Researcher: The target is a Hint domain-containing protein from Bacteroidales.

Target sequence: MKIKTLFFTLLCLLVFNNSVRAQSSLATGTQITMANDTKKAIDEIVVGDIVLSFNIKDKVYEEDKVKSIEKIMYYRLVRVTLESGVQLTMTADYPIWAEKGWISVDPDQTSANGRNIDVKRCQIGDFVLFYNITSTDYIELSTIQGVMEPTQAYMIELEGRGTIIANGFLVGQKQ

Starting minibinder: MEREIRFDDDEDRELAERLFEFMLRLYLELSDTEDYEMNFYFRKDGDFVVFSVELRKRKEVERR

The predicted pose of the binder on its target:
Amino acid sequence: MKIKTLFFTLLCLLVFNNSVRAQSSLATGTQITMANDTKKAIDEIVVGDIVLSFNIKDKVYEEDKVKSIEKIMYYRLVRVTLESGVQLTMTADYPIWAEKGWISVDPDQTSANGRNIDVKRCQIGDFVLFYNITSTDYIELSTIQGVMEPTQAYMIELEGRGTIIANGFLVGQKQ
Amino acid sequence: MEREIRFDDDEDRELAERLFEFMLRLYLELSDTEDYEMNFYFRKDGDFVVFSVELRKRKEVERR
């Protein structure tokens, strides 16, 4: 009983620490590209807003409607920075589109969250797709860092299954 | 504290990847606890990747 009790207690502590599931969320202040090519901070987005989405498979832009948005406090966000200085702050599971396909800071967490996509790990030097009004460019990823302060973030879902354009990054939805 | 790893051969790149995975795992799991806080970054600097890690033990914190 003593050995089994200690093992179970330790296992429960590890499971609790590892069972927090990140919801794919974007930090407050993240600029969402709207259907009319203006930008709106994610903390101002409401259900029914029409955003610009890119269908990666068909290579077309489309309009999509915000289905839901939920505010969540996070203590463990990550930030990626491109050579241009553009940044995205998000949960580590969030897939972003790069030349090598979908990437995320933590592909294991991406898979654990039920994503049905093949996701590779973000690496310094990856070429990330960046949307800049009617054009796209691949920009080299220069920095990956942790964000230690508590940060308000938002889980956003669209009615369609396309991408969201956040700070110029194409980010993937749950499929 | 900052460290440099050169990207001029395959062994150094593989080492940098393993180090990144370890530090990320530690960041995500350790910062869930009340005992420690961790800050990290990995940054490209020319032909190098520089990294920094800081691990601090938290002071006593009132529990909710």

Modeller: All structures and binding outcomes here are computed predictions, not measurements.

Researcher: In the binder's helix, Phe20 touches target Arg121 and Ile144, and Leu24 touches target Val105 and Asp106. What would you expect from Phe20Ile+Leu24Trp?

Modeller: Expect weaker binding, likely. No reliable pose emerges. Shrinking one hydrophobic side chain while enlarging its neighbour may spoil the helix's fit.

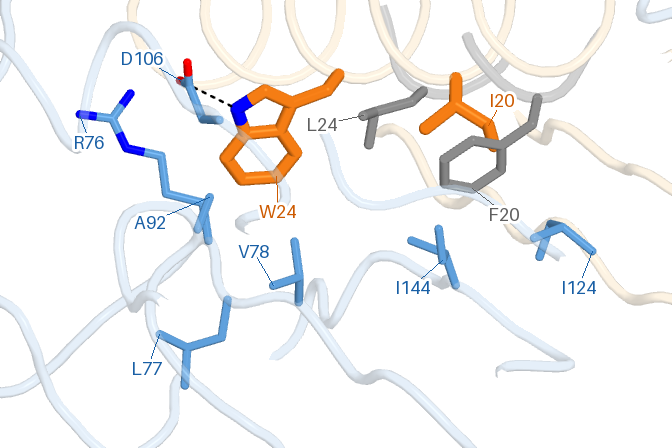
Phe20Ile+Leu24Trp is shown with old side chains gray, new ones orange, and target residues, including Asp106 and Ile144, blue. These views use one predicted model apiece and draw its polar contacts as dashes; a bond that most other predictions lack is treated as absent in the text.

Researcher: Binder Tyr27 lies against target Arg76, Gly146 and Met148, while binder Lys44 salt-bridges target Glu140. Which way does affinity move with Tyr27Gln+Lys44Val?

Modeller: Downward, in the prediction, with no dependable placement. Losing the ring's packing, the salt bridge or both could be responsible.

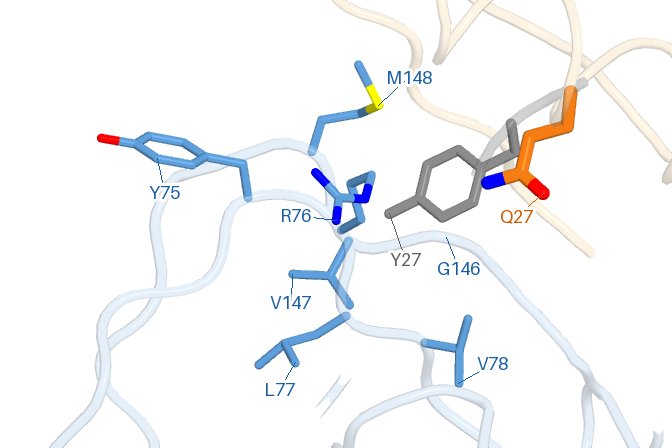
Tyr27Gln is shown near target Arg76, Gly146 and Met148.

Researcher: Tyr27 also hydrogen-bonds to the target backbone at Leu77 and Val147, and binder Glu21 salt-bridges target Arg121. How does Glu21Gln+Tyr27Phe affect the favourability of binding?

Modeller: It is predicted to rise, making this the baseline. Gln21 still touches Arg121, and Phe27 nestles against target Arg76, Leu77, Gly146 and Val147. The hydroxyl and salt bridge seem dispensable, though neither mutation earns separate credit.

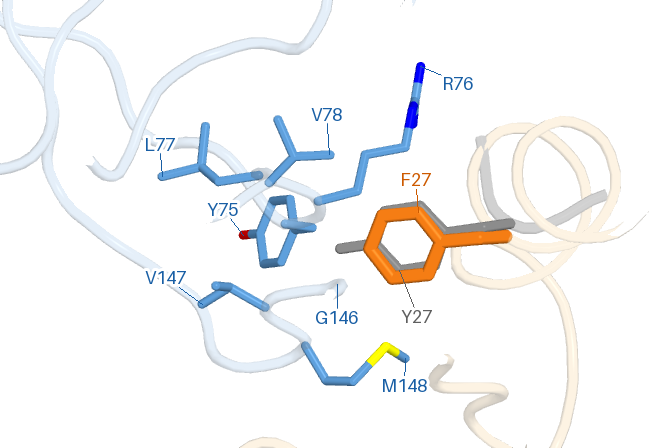
Tyr27Phe is shown near target Arg76, Leu77 and Val147.

Researcher: Phe20Gln+Asn39Leu replaces the ring against target Ile144 and a strand residue hydrogen-bonded to target Gly146. Does it outperform the baseline?

Modeller: No, it is predicted to underperform, with no convincing pose. Glutamine is less hydrophobic, and leucine's side chain cannot hydrogen-bond; either might matter.

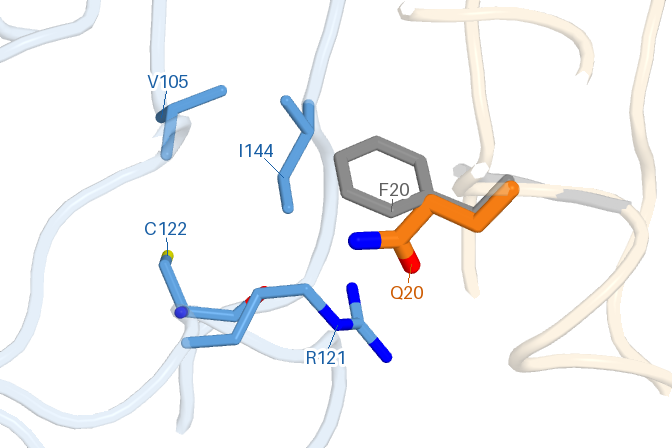
Phe20Gln is shown near target Arg121 and Ile144.

Researcher: On the binder's strands, Tyr41 touches target Thr143 and Gln145, and Val49 touches target Ile124. Does Tyr41Glu+Val49Leu undermine the baseline?

Modeller: No, predicted binding improves, and both mutations carry forward. They keep those partners, while binder Arg13 gains a hydrogen bond to Ile124's backbone. Leucine may fill space better, or glutamate may suit its polar neighbours.

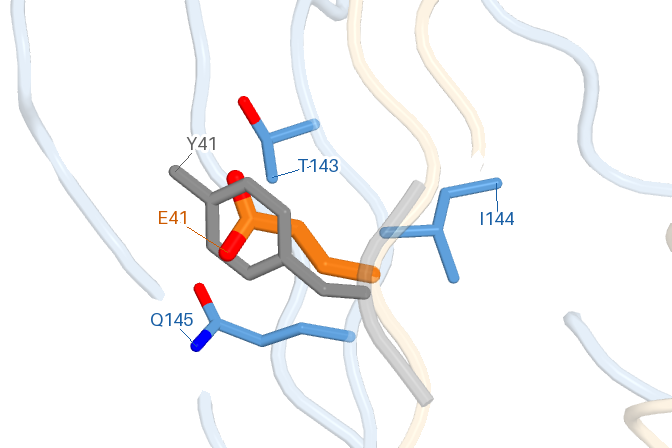
Tyr41Glu is shown near target Thr143 and Gln145.

Researcher: Binder loop residue Leu30 has no steady partner, while Phe40 lies along target Ile144, Gln145 and Gly146. Would Leu30Met+Phe40Val disrupt binding?

Modeller: Yes, predicted binding weakens, and the pose shifts. Met30 reaches target Arg76 and Met148, but Val40 keeps only its backbone hydrogen bond to Gly146. Here the lost packing may outweigh the gain.

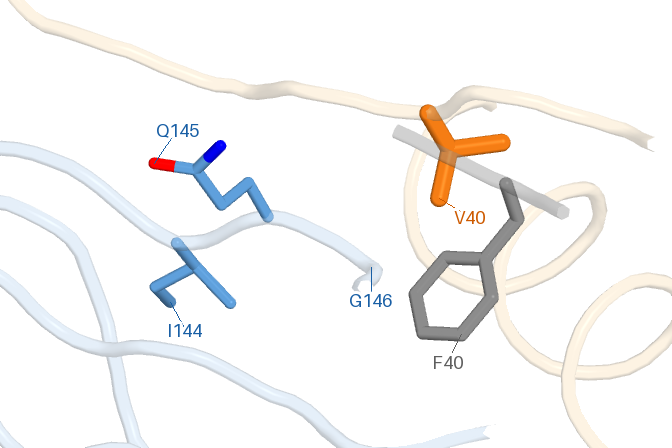
Phe40Val is shown near target Ile144, Gln145 and Gly146.

Researcher: What would you expect from Leu26Met+Phe40Val, pairing that ring removal with a mutation at a helix position lacking target contact?

Modeller: Expect weaker binding, likely. Met26 finds no partner, Val40 again loses packing, and binder Asn39 releases target Gly146. Phe40Val is the common suspect, at least in this background.

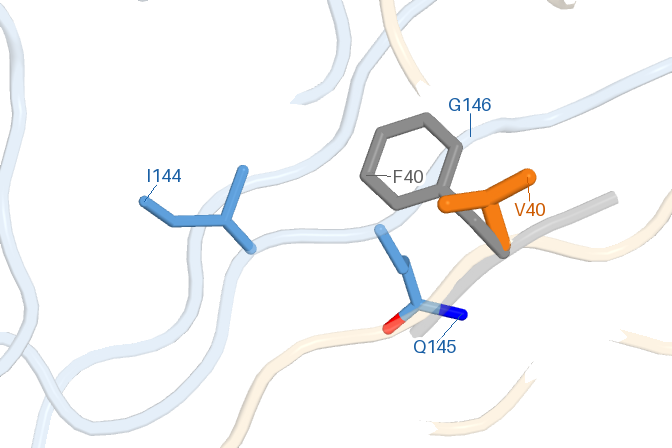
Phe40Val is shown beside target Ile144 through Gly146.

Researcher: Binder Glu29 touches target Phe16, while Leu26 remains unengaged. Which way does affinity move with Leu26Met+Glu29Asp?

Modeller: Predicted affinity stays about level, so the baseline stands. Neither new residue holds a target contact, suggesting that the Phe16 contact matters little and Leu26Met is tolerated.

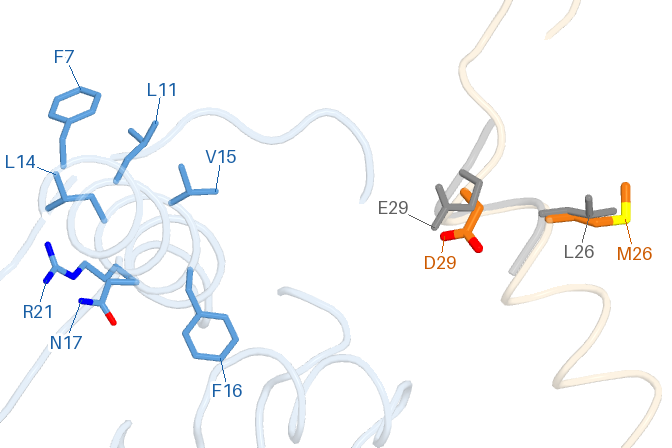
Leu26Met+Glu29Asp is shown with target Leu14, Val15 and Phe16.

Researcher: Binder Arg25 salt-bridges target Asp106, Leu28 touches target Ala92, and binder Asn39 and Phe40 meet target Gly146. How does Arg25Leu+Leu28Glu+Asn39Trp+Phe40Leu affect favourability?

Modeller: It falls sharply in the prediction, leaving no trustworthy pose. Removing a positive charge and adding a negative one near Asp106 could contribute, but the four mutations cannot be disentangled.

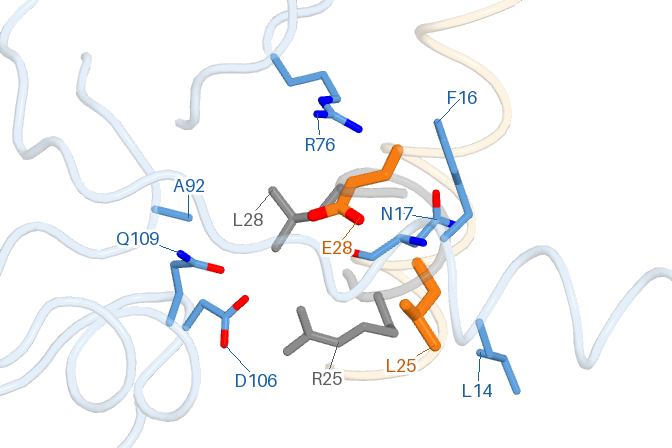
Arg25Leu+Leu28Glu is shown near target Arg76, Ala92 and Asp106.

Researcher: Neither Asp10, in a binder loop, nor Arg56, on a binder strand, steadily touches the target. Does Asp10Lys+Arg56Glu outperform the baseline?

Modeller: Yes, it is predicted to, and becomes the baseline. Neither new residue engages the target, so direct contacts don't explain it. Elsewhere, binder Glu41 hydrogen-bonds to target Gln145, and binder Asn39 switches its hydrogen bond to target Met148.

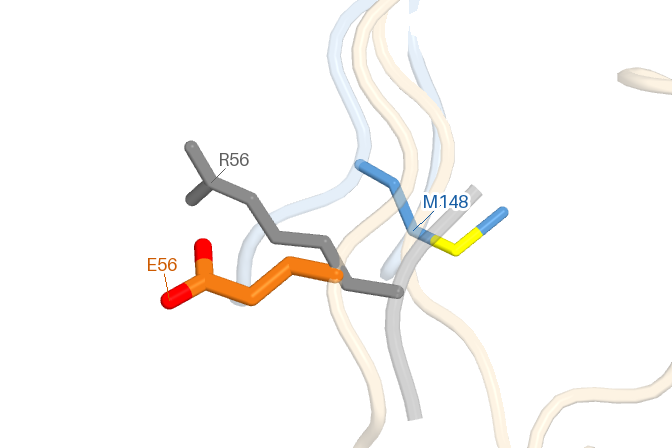
Arg56Glu is shown with target Met148.

Researcher: Arg25Met+Glu41Leu replaces the polar partners of target Asp106 and Gln145. Does it undermine the baseline?

Modeller: Yes, modelled binding weakens. Met25 loses contact, and Leu41 touches target Thr143 and Gln145 without hydrogen bonding. Hydrophobic contact probably cannot replace one or both polar interactions.

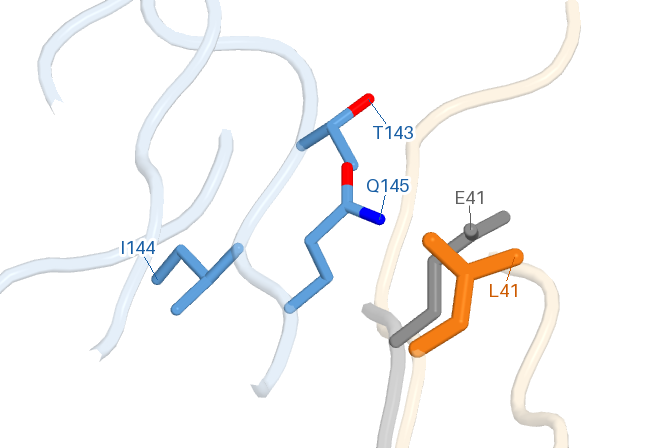
Glu41Leu is shown near target Thr143 and Gln145.

Researcher: Binder Leu24, Glu41 and Phe42 meet target Val105, Gln145 and Ile124 respectively, while binder Glu29 grazes target Leu14. Would Leu24Asp+Glu29Asp+Glu41Lys+Phe42Arg disrupt binding?

Modeller: Yes, severely, according to the prediction, and the binder's placement becomes uncertain. Putting charges against hydrophobic Val105 and Ile124 is a plausible cause, since burying charge is costly.

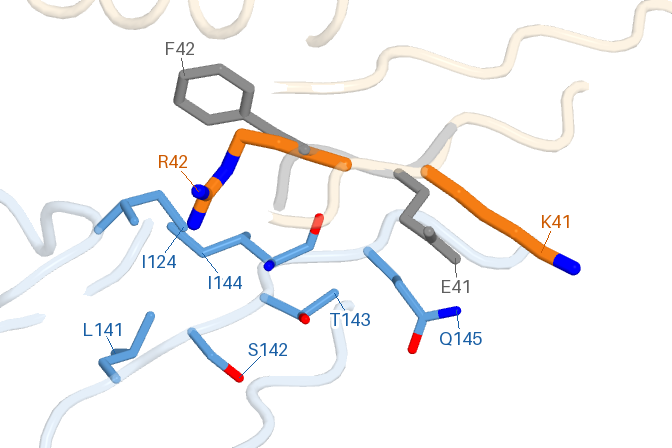
Glu41Lys+Phe42Arg is shown near target Ile124, Thr143 and Gln145.

Researcher: Binder Arg13 hydrogen-bonds to the backbone of target Ile124, the residue Phe42 rests against. What would you expect from Arg13Leu+Phe42Leu?

Modeller: Expect weaker binding, probably. Leu13 loses contact, while Leu42 retains Ile124 and the backbone pairing with target Ile144. The missing hydrogen bond or the smaller side chain at 42 could explain it.

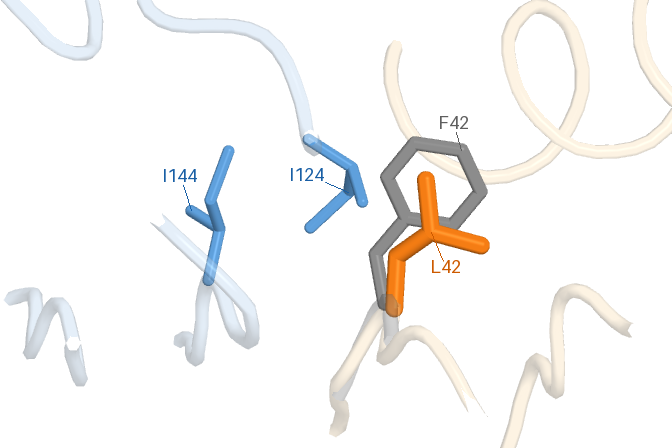
Phe42Leu is shown near target Ile124 and Ile144.

Researcher: Binder Leu30 now touches target Arg76 and Met148, binder Phe40 and Glu41 meet target Gln145, and Leu49 meets target Ile124. Which way does affinity move with Leu30Met+Phe40Tyr+Glu41His+Leu49Gln?

Modeller: Steeply downward, as modelled, without a credible pose. Polar glutamine may suit Ile124 poorly, though any of the mutations could contribute.

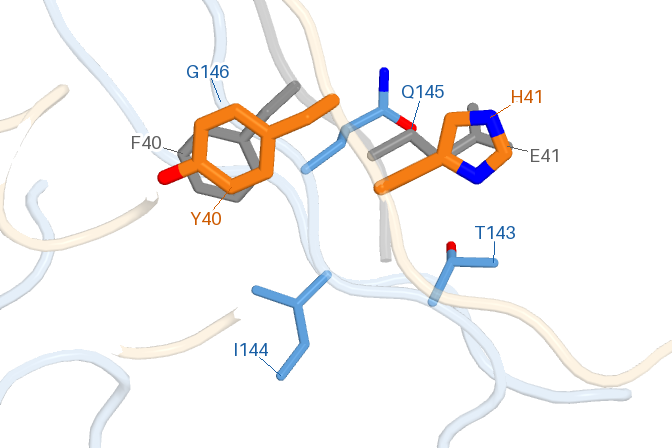
Phe40Tyr+Glu41His is shown beside target Thr143 through Gly146.

Researcher: Binder Asn39 hydrogen-bonds to target Met148, Phe40 covers target Gln145 and Gly146, and binder Asp35 and Phe51 lack steady target partners. How does Asp35Pro+Asn39Ala+Phe40Val+Phe51Leu affect favourability?

Modeller: Computed favourability goes up, giving a new baseline. Val40 both touches Gly146 and keeps their backbone bond, Ala39 merely brushes it, and Pro35 and Leu51 stay unengaged. The contacts don't explain the gain, but valine's effect at 40 apparently depends on the accompanying residues.

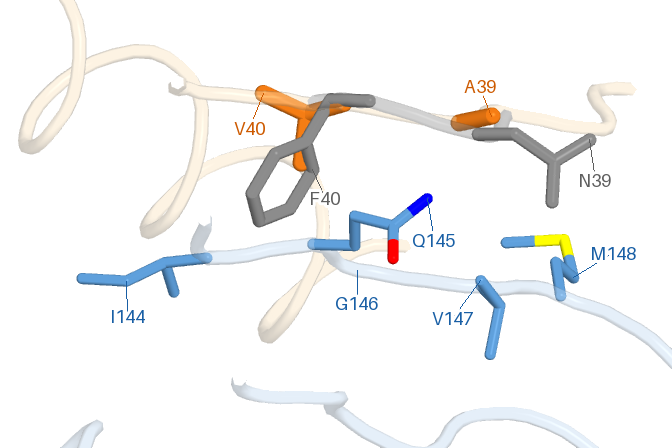
Asn39Ala+Phe40Val is shown near target Gln145, Gly146 and Met148.

Researcher: Would Leu30Tyr+Phe42Trp, enlarging the side chains against target Met148 and Ile124, disrupt binding?

Modeller: Yes, predicted binding is far weaker. Both keep their contacts, and Trp42 adds packing against target Ile144, so the contacts offer no clear explanation. The extra bulk may strain the fit.

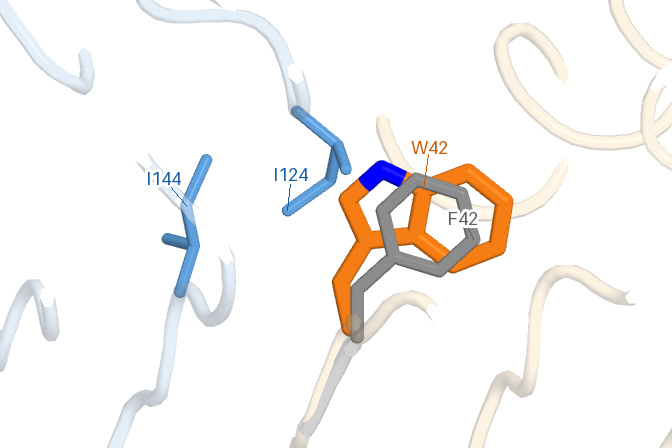
Phe42Trp is shown near target Ile124 and Ile144.

Researcher: Binder Glu17 hydrogen-bonds to target Gln123, and Phe27 sits against target Arg76 and Gly146 through Met148. Does Glu17Lys+Phe27Met outperform the baseline?

Modeller: No, it is predicted to fall far short. Lys17 only skims Gln123, Met27 loses Arg76 and Met148, and binder Arg13 and Gln21 lose their hydrogen bonds to the target. A flat ring may fit position 27 better, and the charge reversal may unsettle the helix's polar contacts.

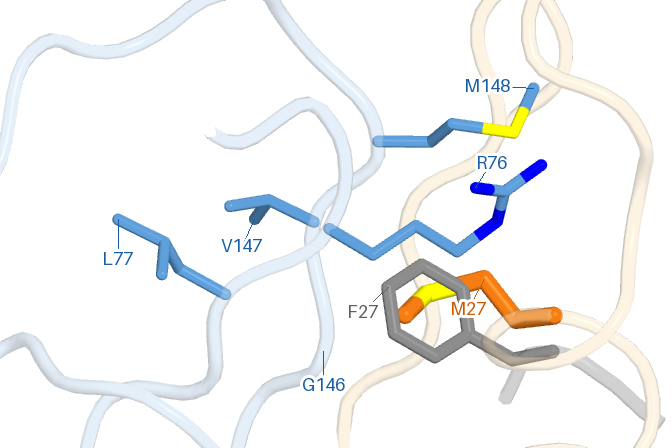
Phe27Met is shown near target Arg76, Gly146 and Met148.

Researcher: Which design comes out best overall?

Modeller: The one combining Glu21Gln+Tyr27Phe, Tyr41Glu+Val49Leu, Asp10Lys+Arg56Glu and Asp35Pro+Asn39Ala+Phe40Val+Phe51Leu. It is predicted to bind far better than the starting design, with a confidently modelled interface.

Final sequence: MEREIRFDDKEDRELAERLFQFMLRLFLELSDTEPYEMAVEFRKDGDFLVLSVELEKRKEVERR

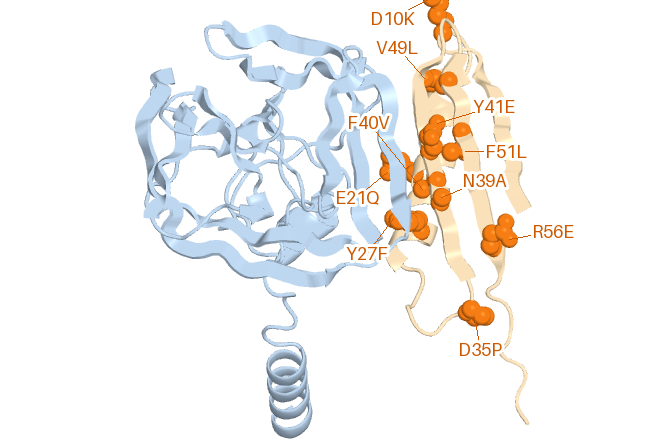
The whole complex is shown with the target pale blue, the binder pale orange, and side chains differing from the start as orange spheres.

Researcher: What does this target want from a binder?

Modeller: The predictions favor a strand whose backbone pairs binder positions 40, 42 and 44 with target Gly146, Ile144 and Ser142. Around it, they favor hydrophobic packing: Phe42 and Leu49 on target Ile124, Phe20 on target Ile144, Leu24 on target Val105, Leu28 on target Ala92, and the Phe27 ring against target Arg76 and Met148.

Polar partners complete the interface, with binder Arg13, Glu17, Gln21, Arg25, Asp32 and Glu41 meeting target Ile124's backbone, Gln123, Arg121, Asp106, Arg76 and Gln145 respectively.

The predictions disfavor polar or charged replacements at the hydrophobic positions, losing the ring at 27, stripping away those polar partners, and enlarging 30 and 42 together. Position 40 accepts valine in only one of the combinations tried. Because the mutations come in groups, each single-position preference remains an inference.